Reshaping a nanobody against an Enterococcus HAD superfamily hydrolase

This site on a HAD superfamily hydrolase from Enterococcus posed a problem of mixed chemistry. A nonpolar patch of alanine, proline and phenylalanine lay among charged side chains, beside a loop offering backbone hydrogen bonds. A binder had to cover the patch while leaving those polar groups either paired or in water.

Target sequence: MIEMVIFDMDGLLLDSEQMYQRGWLKVAKNHGISLTEADMRGWSGQSASQTMAKLANHFGSKEIVEEMKAEREVFIADELARGALKLKPYAKETLAKVREKNLYCGLATSTLKKRGQMYLDYFDLAPFFDAITFGDDVKELKPDPEIYLATAAKVKANPKYTLAAEDSLTGAKAAMQAGMNVVLIPDQSLPANHRDPAEIGLTPFLQGTSLKVLLDFLKTL

Starting nanobody: QWQLVESGGGLVQAGGSLRLSCTASGFTLSDYTMGWYRQTAGNEREWVAFIFVGGGTVYADSVKGRFTISRDNAKNTVYLQMNSLKPEDTAVYYCAATRPRRRSTSWGQGTPVTVSS

Computed backbone of the complex, before any changes:
């Protein structure tokens, strides 16, 4: 029987992916560098370091990209301070339902601890979670299953009886390779980036356009 | 046997305040995650707030900043302080106790709250 639910953060609990793209566009413009949404369309679901590698190839200098990364962190902090970042629909209700059903609740995010903790503090989400694993807590990033396995191990949950909620095929592959049941909720803020899960051999346990699909499933337990 | 008894509901004008109480018997409520839910006619129960064993609190967005959950371990009681009440807060309010790794939630019988415009 299901004993744990593990959530991704960006693009699943947080409506953050468009903000991240706006950050790159703004910082590229400030450096006089051409970058468009079309250029970034293939970057969905990748880690910040994978995106940085693609930016470095595009702009020809890793040093410039490191400056741009630092500037984007300022942009992100400013957006949060203005209240521009929102939770995805049903985020808190779904987290509450996991706790109501007496399941373990986990967070597995490629986001580094400093930023991840800032988000958890801002939205008051940390008390929901029994286990939290950030990107800098693991050696291998998604699609490697390490982050999901590490999160389940913190509460000794069996991956076979764990749901993993993801917005991207990169994250879904990590969860699938961990032996978990994937709930796939493609990020509706990035509709051009949606891909067929069959491309990675995945048949999702649930699929839908919002966390409501998971919330409704949890009600049946 | 476990019991949860809610009290403090009633009729109140919009902008007013109420304090709900939920007293536990048969168990020590501080060992459990305690919560408040509410239900309007024809709808499912809606989560309002939790207070976790370690004292952390979380709130539904619709009530954050207006409602405060707290507990008094000596009285084995959990509270919901409801300020700046709105007509959409009208509901039957239920106290709940949840247990980690168990599939059951214990519920009280509910206390009705009506907020008139």
């Amino acid at each position: 029987m299901i004993e744990m639910v593990i959530f991704d953060m960006d693009g699943l609990l947080l409506d953050s992916e468009q903000m991240y793209q706006r950050g790159w566009l703004k910082v590229a413009k400030n450096h006089g560098i051409s970058l468009t949404e079309a250029d970034m369309r293939g970057w969905s679901g990748q880690s910040a370091s994978q995106t940085m590698a693609k930016l470095a190839n595009h702009f020809g200098s890793k040093e410039i990209v490191e400056e741009m990364k630092a500037e984007r962190e300022v942009f992100i902090a400013d957006e949060l301070a203005r209240g521009a970042l929102k939770l995805k629909p049903y985020a808190k209700e779904t987290l509450a339902k996991v706790r109501e059903k007496n399941l373990y609740c986990g967070l597995a995010t490629s986001t580094l601890k400093k930023r991840g903790q800032m988000y958890l503090d801002y939205f008051d989400l940390a008390p929901f979670f029994d286990a939290i694993t950030f990107g800098d807590d693991v050696k291998e990033l998604k699609p490697d299953p390490e982050i999901y396995l590490a999160t389940a191990a913190k509460v000794k949950a069996n991956p076979k009886y764990t749901l993993a909620a993801e917005d991207s095929l990169t994250g879904a592959k990590a969860a699938m390779q961990a032996g978990m049941n994937v709930v796939l909720i493609p990020d509706q803020s990035l509709p051009a980036n949606h891909r067929d899960p069959a491309e990675i051999g995945l048949t999702p346990f649930l699929q839908g356009t919002s966390l409501k699909v998971l919330l409704d499933f949890l009600k049946t337990l | 046997q476990w019991q949860l008894v809610e009290s403090g509901g009633g009729l109140v004008q919009a902008g007013g305040s109420l304090r709900l109480s939920c007293t536990a018997s048969g168990f020590t409520l501080s060992d459990y995650t305690m919560g408040w839910y509410r239900q309007t006619a024809g709808n499912e129960r809606e989560w309002v707030a939790f207070i976790f064993v370690g004292g952390g609190t979380v709130y539904a967005d619709s009530v954050k900043g207006r409602f405060t959950i707290s507990r008094d371990n000596a009285k084995n009681t959990v509270y919901l302080q409801m300020n700046s009440l709105k007509p959409e807060d009208t509901a039957v309010y239920y106290c709940a106790a949840t247990r980690p790794r168990r599939r059951s939630t214990s519920w009280g019988q509910g206390t009705p709250v009506t907020v008139s415009s």

Nothing was measured in a lab: both the structures and the verdict on each swap were computed. Numbering runs sequentially along each chain and follows no antibody scheme. At each step a script edited the reference, meaning the best design so far.

Step 1 was V58I in CDR2, where the valine rested against target P127 and F128. Our calculations indicated that the swap strongly disfavored complex formation. The variant could not be placed reliably on the target. Isoleucine adds only a methylene group, so there may have been little room to spare.

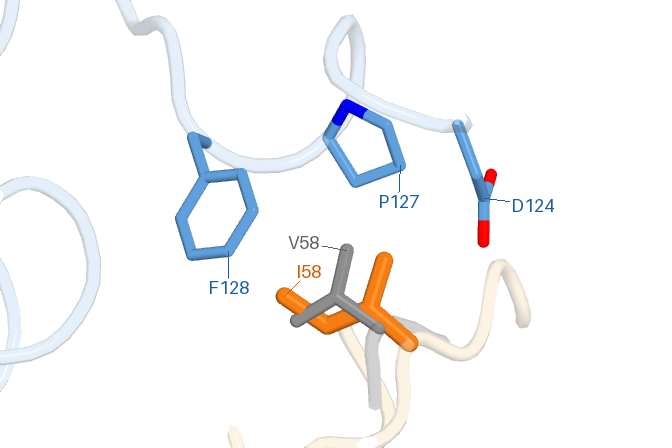
V58I near target D124, P127 and F128, with the old side chain in gray, the new one in orange and target residues in blue. In every panel, a dashed line is a polar contact in that particular model; some don't hold up in repeat predictions, and the text doesn't count them.

Step 2, R99W+T105F, changed CDR3, where binder R99 made a backbone hydrogen bond to target N102 and binder T105 bonded to the backbone of target E100. Predicted binding was severely impaired. No trustworthy pose emerged. Phenylalanine lacks threonine's hydroxyl, a plausible cost, though the bulky tryptophan could also have been responsible.

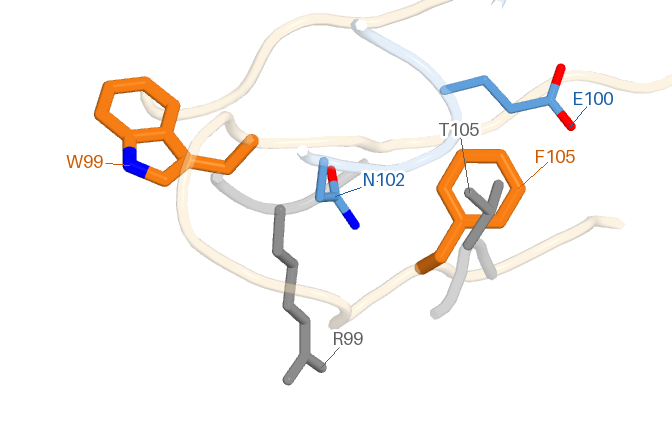
R99W+T105F beside target E100 and N102.

Step 3 was F50S+V58L in CDR2. Binder F50 lay against target A96 and R99, next to the valine's contact with target P127 and F128. Per the model, binding moved sharply downward from the reference. The binding geometry was uncertain, but serine probably left nonpolar surface uncovered, and leucine branches differently from valine.

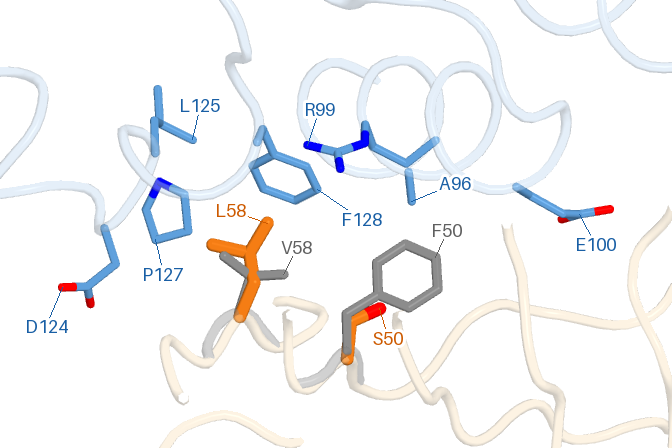
F50S+V58L laid onto the earlier design's pose, near target A96, R99, P127 and F128.

Step 4, F50E+V58Y, replaced the same pair covering target A96, R99, P127 and F128. This was predicted to be a much worse binder, and it found no convincing placement. Burying a carboxylate near target A96 would be costly, and tyrosine may have been too large for the valine's space.

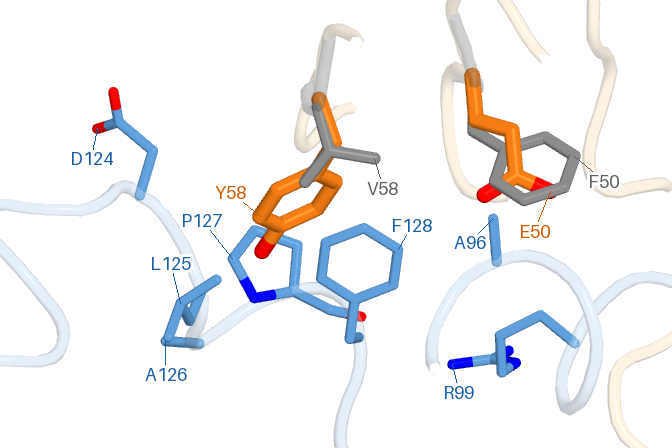
F50E+V58Y superimposed on the earlier design's pose, with target A96, R99, P127 and F128.

Step 5 was T33E+V58H. Binder T33, in CDR1, only grazed target R99, while binder V58 sat on the nonpolar patch. When these swaps were introduced, the modelled complex was far weaker. Without a dependable pose, there was no evidence that the glutamate reached the arginine. The larger, more polar histidine may have suited the patch poorly.

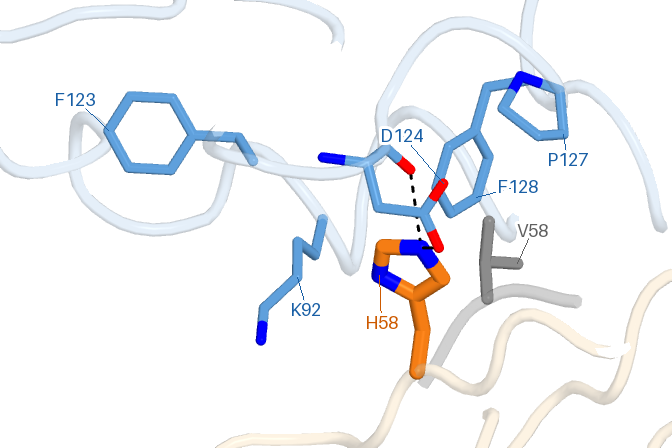
V58H among target K92, D124, P127 and F128.

Step 6, V58T+T98S, altered the valine on target P127 and F128 and a CDR3 threonine that leaned on target E100. In the prediction, the complex seemed more loosely bound. Binder T58 kept target F128 but lost P127, and binder S98 only brushed target R99 and N102. Binder T33 and T105 gained hydrogen bonds to those two residues, respectively, and binder F50 reached target F128. However, binder Y37 and Y59 lost their bonds to target E100 and K92. A hydroxyl on the nonpolar patch may have shifted the interface, although neither swap was isolated.

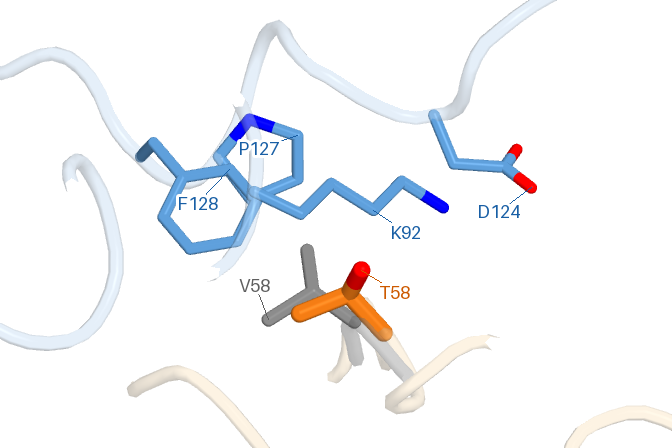
V58T with target K92, D124, P127 and F128.

Step 7 was V58F alone, again at the contact with target P127 and F128. The calculations weighed heavily against complex formation and gave no reliable structure. Together with V58I, this suggested that extra hydrophobic bulk could not substitute for valine's fit.

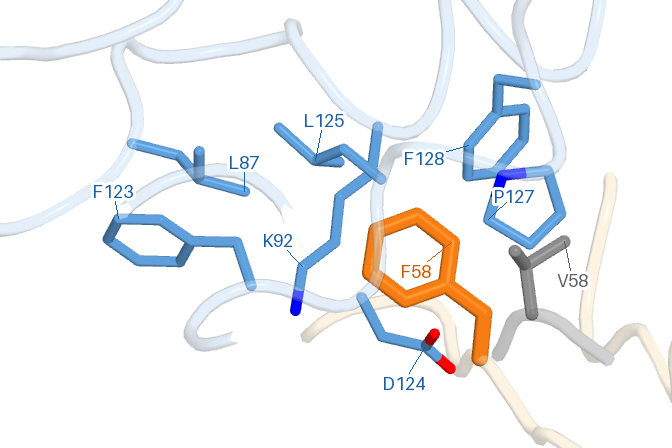
V58F near target K92, F123, P127 and F128.

Step 8, F52S, replaced a CDR2 ring lying across target R99, P127 and F128. The variant's computed binding was greatly impaired. Its placement was unresolved, but serine was presumably too small and polar to cover that surface. The starting design was still the reference.

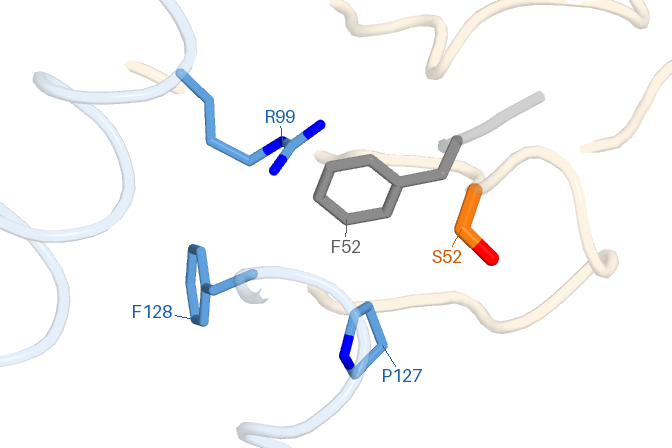
F52S facing target R99, P127 and F128.

Step 9 was G54N+T98S. Binder G54, in CDR2, had no lasting contact with the target, and binder T98 rested on target E100. Modelled binding moved upward, and this pair was carried forward in the new reference. Binder N54 also made no consistent contact, while S98 hydrogen-bonded to the backbone of target E100. The smaller serine may have positioned its hydroxyl more freely. It had not made that bond in step 6, however, so context mattered, and an indirect contribution from the asparagine remained possible.

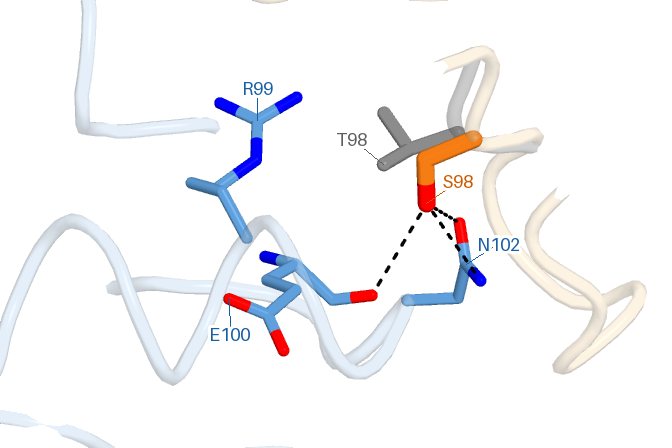
T98S beside target R99, E100 and N102.

Step 10 was P100S+R101I in CDR3. Binder P100 lightly touched target N102, and binder R101 lay against target Y104 and hydrogen-bonded to it. The prediction was a much poorer binder. The serine still only skimmed target N102, the isoleucine contacted target L103 and Y104 without the hydrogen bond, and binder Y59 lost its backbone bond to target K92. Removing proline may have loosened the loop, but the two effects could not be separated.

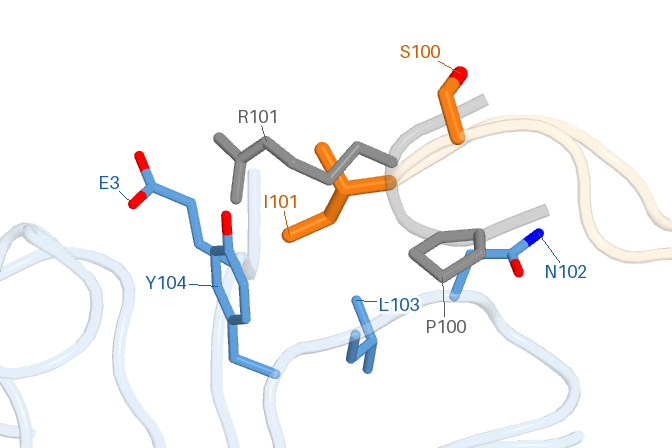
P100S+R101I near target E3, N102, L103 and Y104.

Step 11, R101K, changed only the arginine engaging target Y104. With lysine introduced, the computed complex was about as tight as before, and the reference stayed. The lysine held no stable contact, which implied that the arginine's interaction with the tyrosine contributed little in this design.

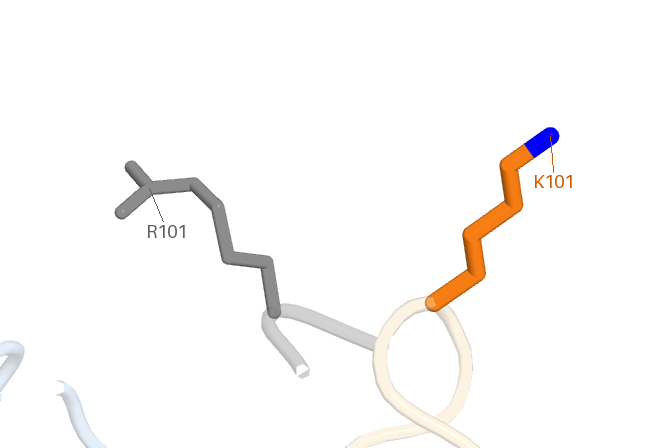
R101K, with the old binder laid onto the new pose and no target residue near enough to draw.

Step 12, R99H+R101W, replaced the binder arginines bonded to target N102 and Y104. The predicted complex seemed much more loosely bound. The histidine preserved the backbone bond to target N102, the tryptophan found no regular partner, and binder F52 lost contact with target F128. Since step 11 had tolerated losing the tyrosine contact, a likelier cause was that one or both new rings disturbed how the binder sat.

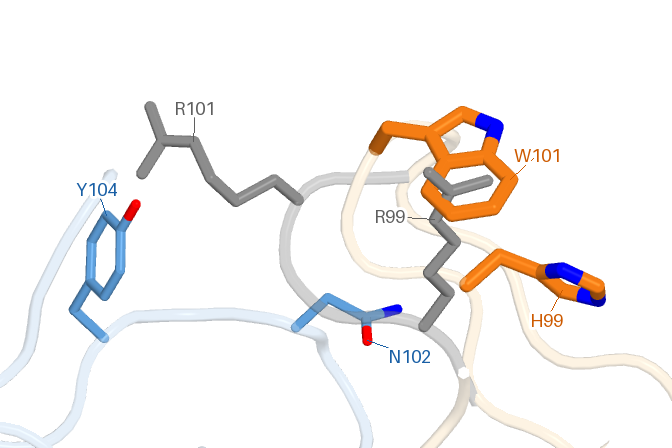
R99H+R101W with target N102 and Y104.

Step 13 was R99L+S104Y in CDR3. Binder R99 made its backbone bond to target N102, which binder S104 only just reached in this reference. Our calculations indicated that the pair was roughly neutral toward complex formation, and it was not kept. The leucine merely brushed target N102, and the tyrosine made no persistent contact. Neither original side chain appeared essential here.

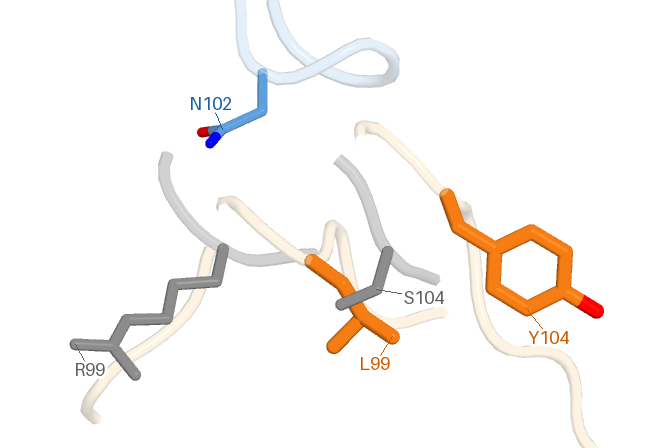
R99L+S104Y around target N102.

Step 14, P100R, replaced the CDR3 proline that grazed target N102. Predicted binding improved, and the variant became the reference. The arginine hydrogen-bonded to the backbone of target L103, lay against target Y104 and formed a salt bridge with target D130. These gains from a long, charged side chain apparently outweighed its closeness to the like charge of target R99.

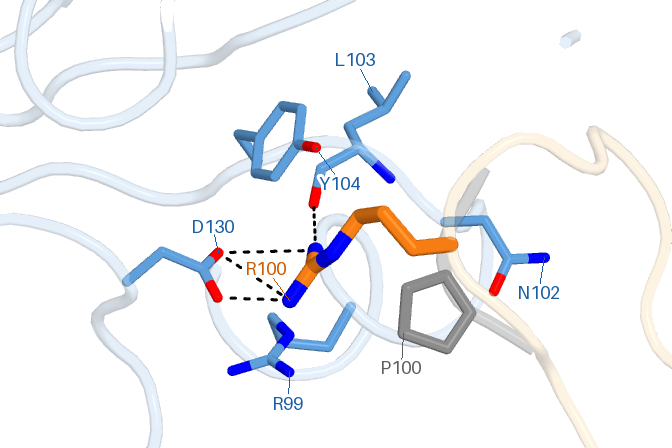
P100R among target R99, L103, Y104 and D130.

Step 15 was R100Y+S104D. Binder R100 engaged target L103, Y104 and D130, and binder S104 now made a backbone bond to target N102. Per the model, binding fell steeply. The tyrosine made only glancing contact with target N102 and Y104, the aspartate had no steady partner, and binder S98 lost a hydrogen bond to target N102. Giving up the salt bridge and hydrogen bonds with little in return probably explained the drop.

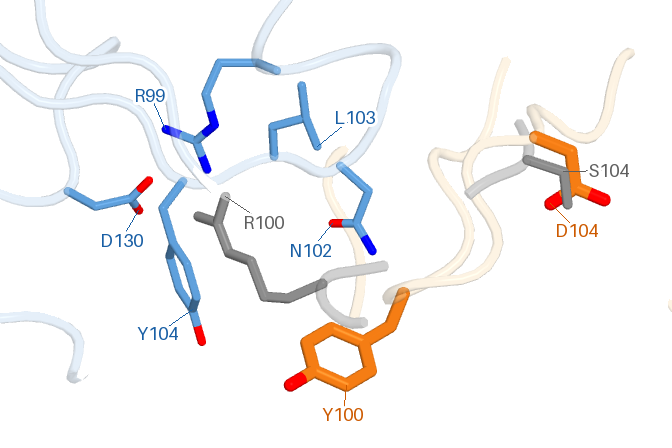
R100Y+S104D near target N102, Y104 and D130.

Step 16, R100P+R102D, removed the same arginine from target L103, Y104 and D130 and changed binder R102, a CDR3 residue with a backbone bond to target N102. This was predicted to be a better binder and became the reference. The restored proline now nestled against target L103 and Y104, and the aspartate against target N102. Binder T33 gained a hydrogen bond to target R99, binder S98 bonded to that residue's backbone, and binder F50 reached target F128. Binder S98 lost its bond to target N102, while binder D61 and K64 lost packing against target K92 and D124 but kept their salt bridges. Because this design differed from the step 9 reference only by R102D, the gain over that design belonged to the aspartate. An acidic residue in an arginine-rich loop may have eased internal repulsion and let the loop settle.

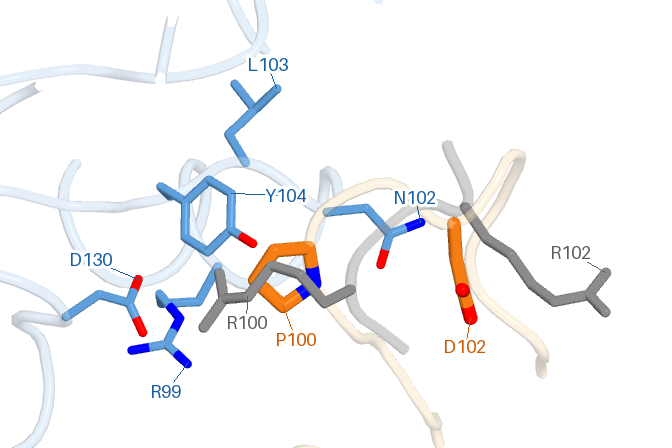
R100P+R102D with target R99, N102, L103 and Y104.

The best design overall was that of step 16, carrying G54N+T98S+R102D, and its predicted binding was far better than the starting nanobody's.

Final sequence: QWQLVESGGGLVQAGGSLRLSCTASGFTLSDYTMGWYRQTAGNEREWVAFIFVNGGTVYADSVKGRFTISRDNAKNTVYLQMNSLKPEDTAVYYCAASRPRDRSTSWGQGTPVTVSS

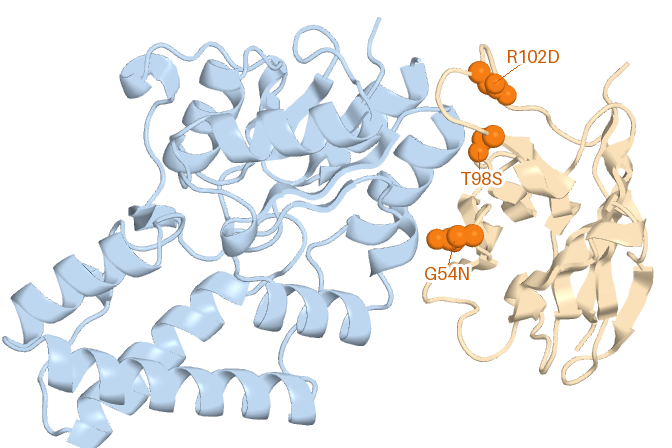
The whole final complex, with the target in pale blue, the binder in pale orange and side chains that differ from the start as orange spheres.

The predictions favored a closely fitted nonpolar center, with binder W47, F50, F52 and V58 covering target A96, R99, P127 and F128. Single swaps supported keeping the aromatic ring at 52 and the small, branched valine at 58, whereas the case for F50 rested on paired swaps. Around this center, binder Y37 and Y59 hydrogen-bonded to target E100 and K92, and binder E44, D61 and K64 paired with target K219, K92 and D124. These outer positions, like W47, were never varied.

In CDR3, the predictions favored a loop that followed the target from R99 to Y104, with serine at binder position 98 (introduced alongside N54), proline at 100 and aspartate at 102. Arginine at 100 also helped, but was never combined with that aspartate. Binder R101 had tolerated lysine earlier, although in the final model it reached target E3, N102, Y104 and K156. The changes to avoid were extra bulk at 58, polar replacements in the nonpolar center and, with less certainty because they came in pairs, most new rings in CDR3.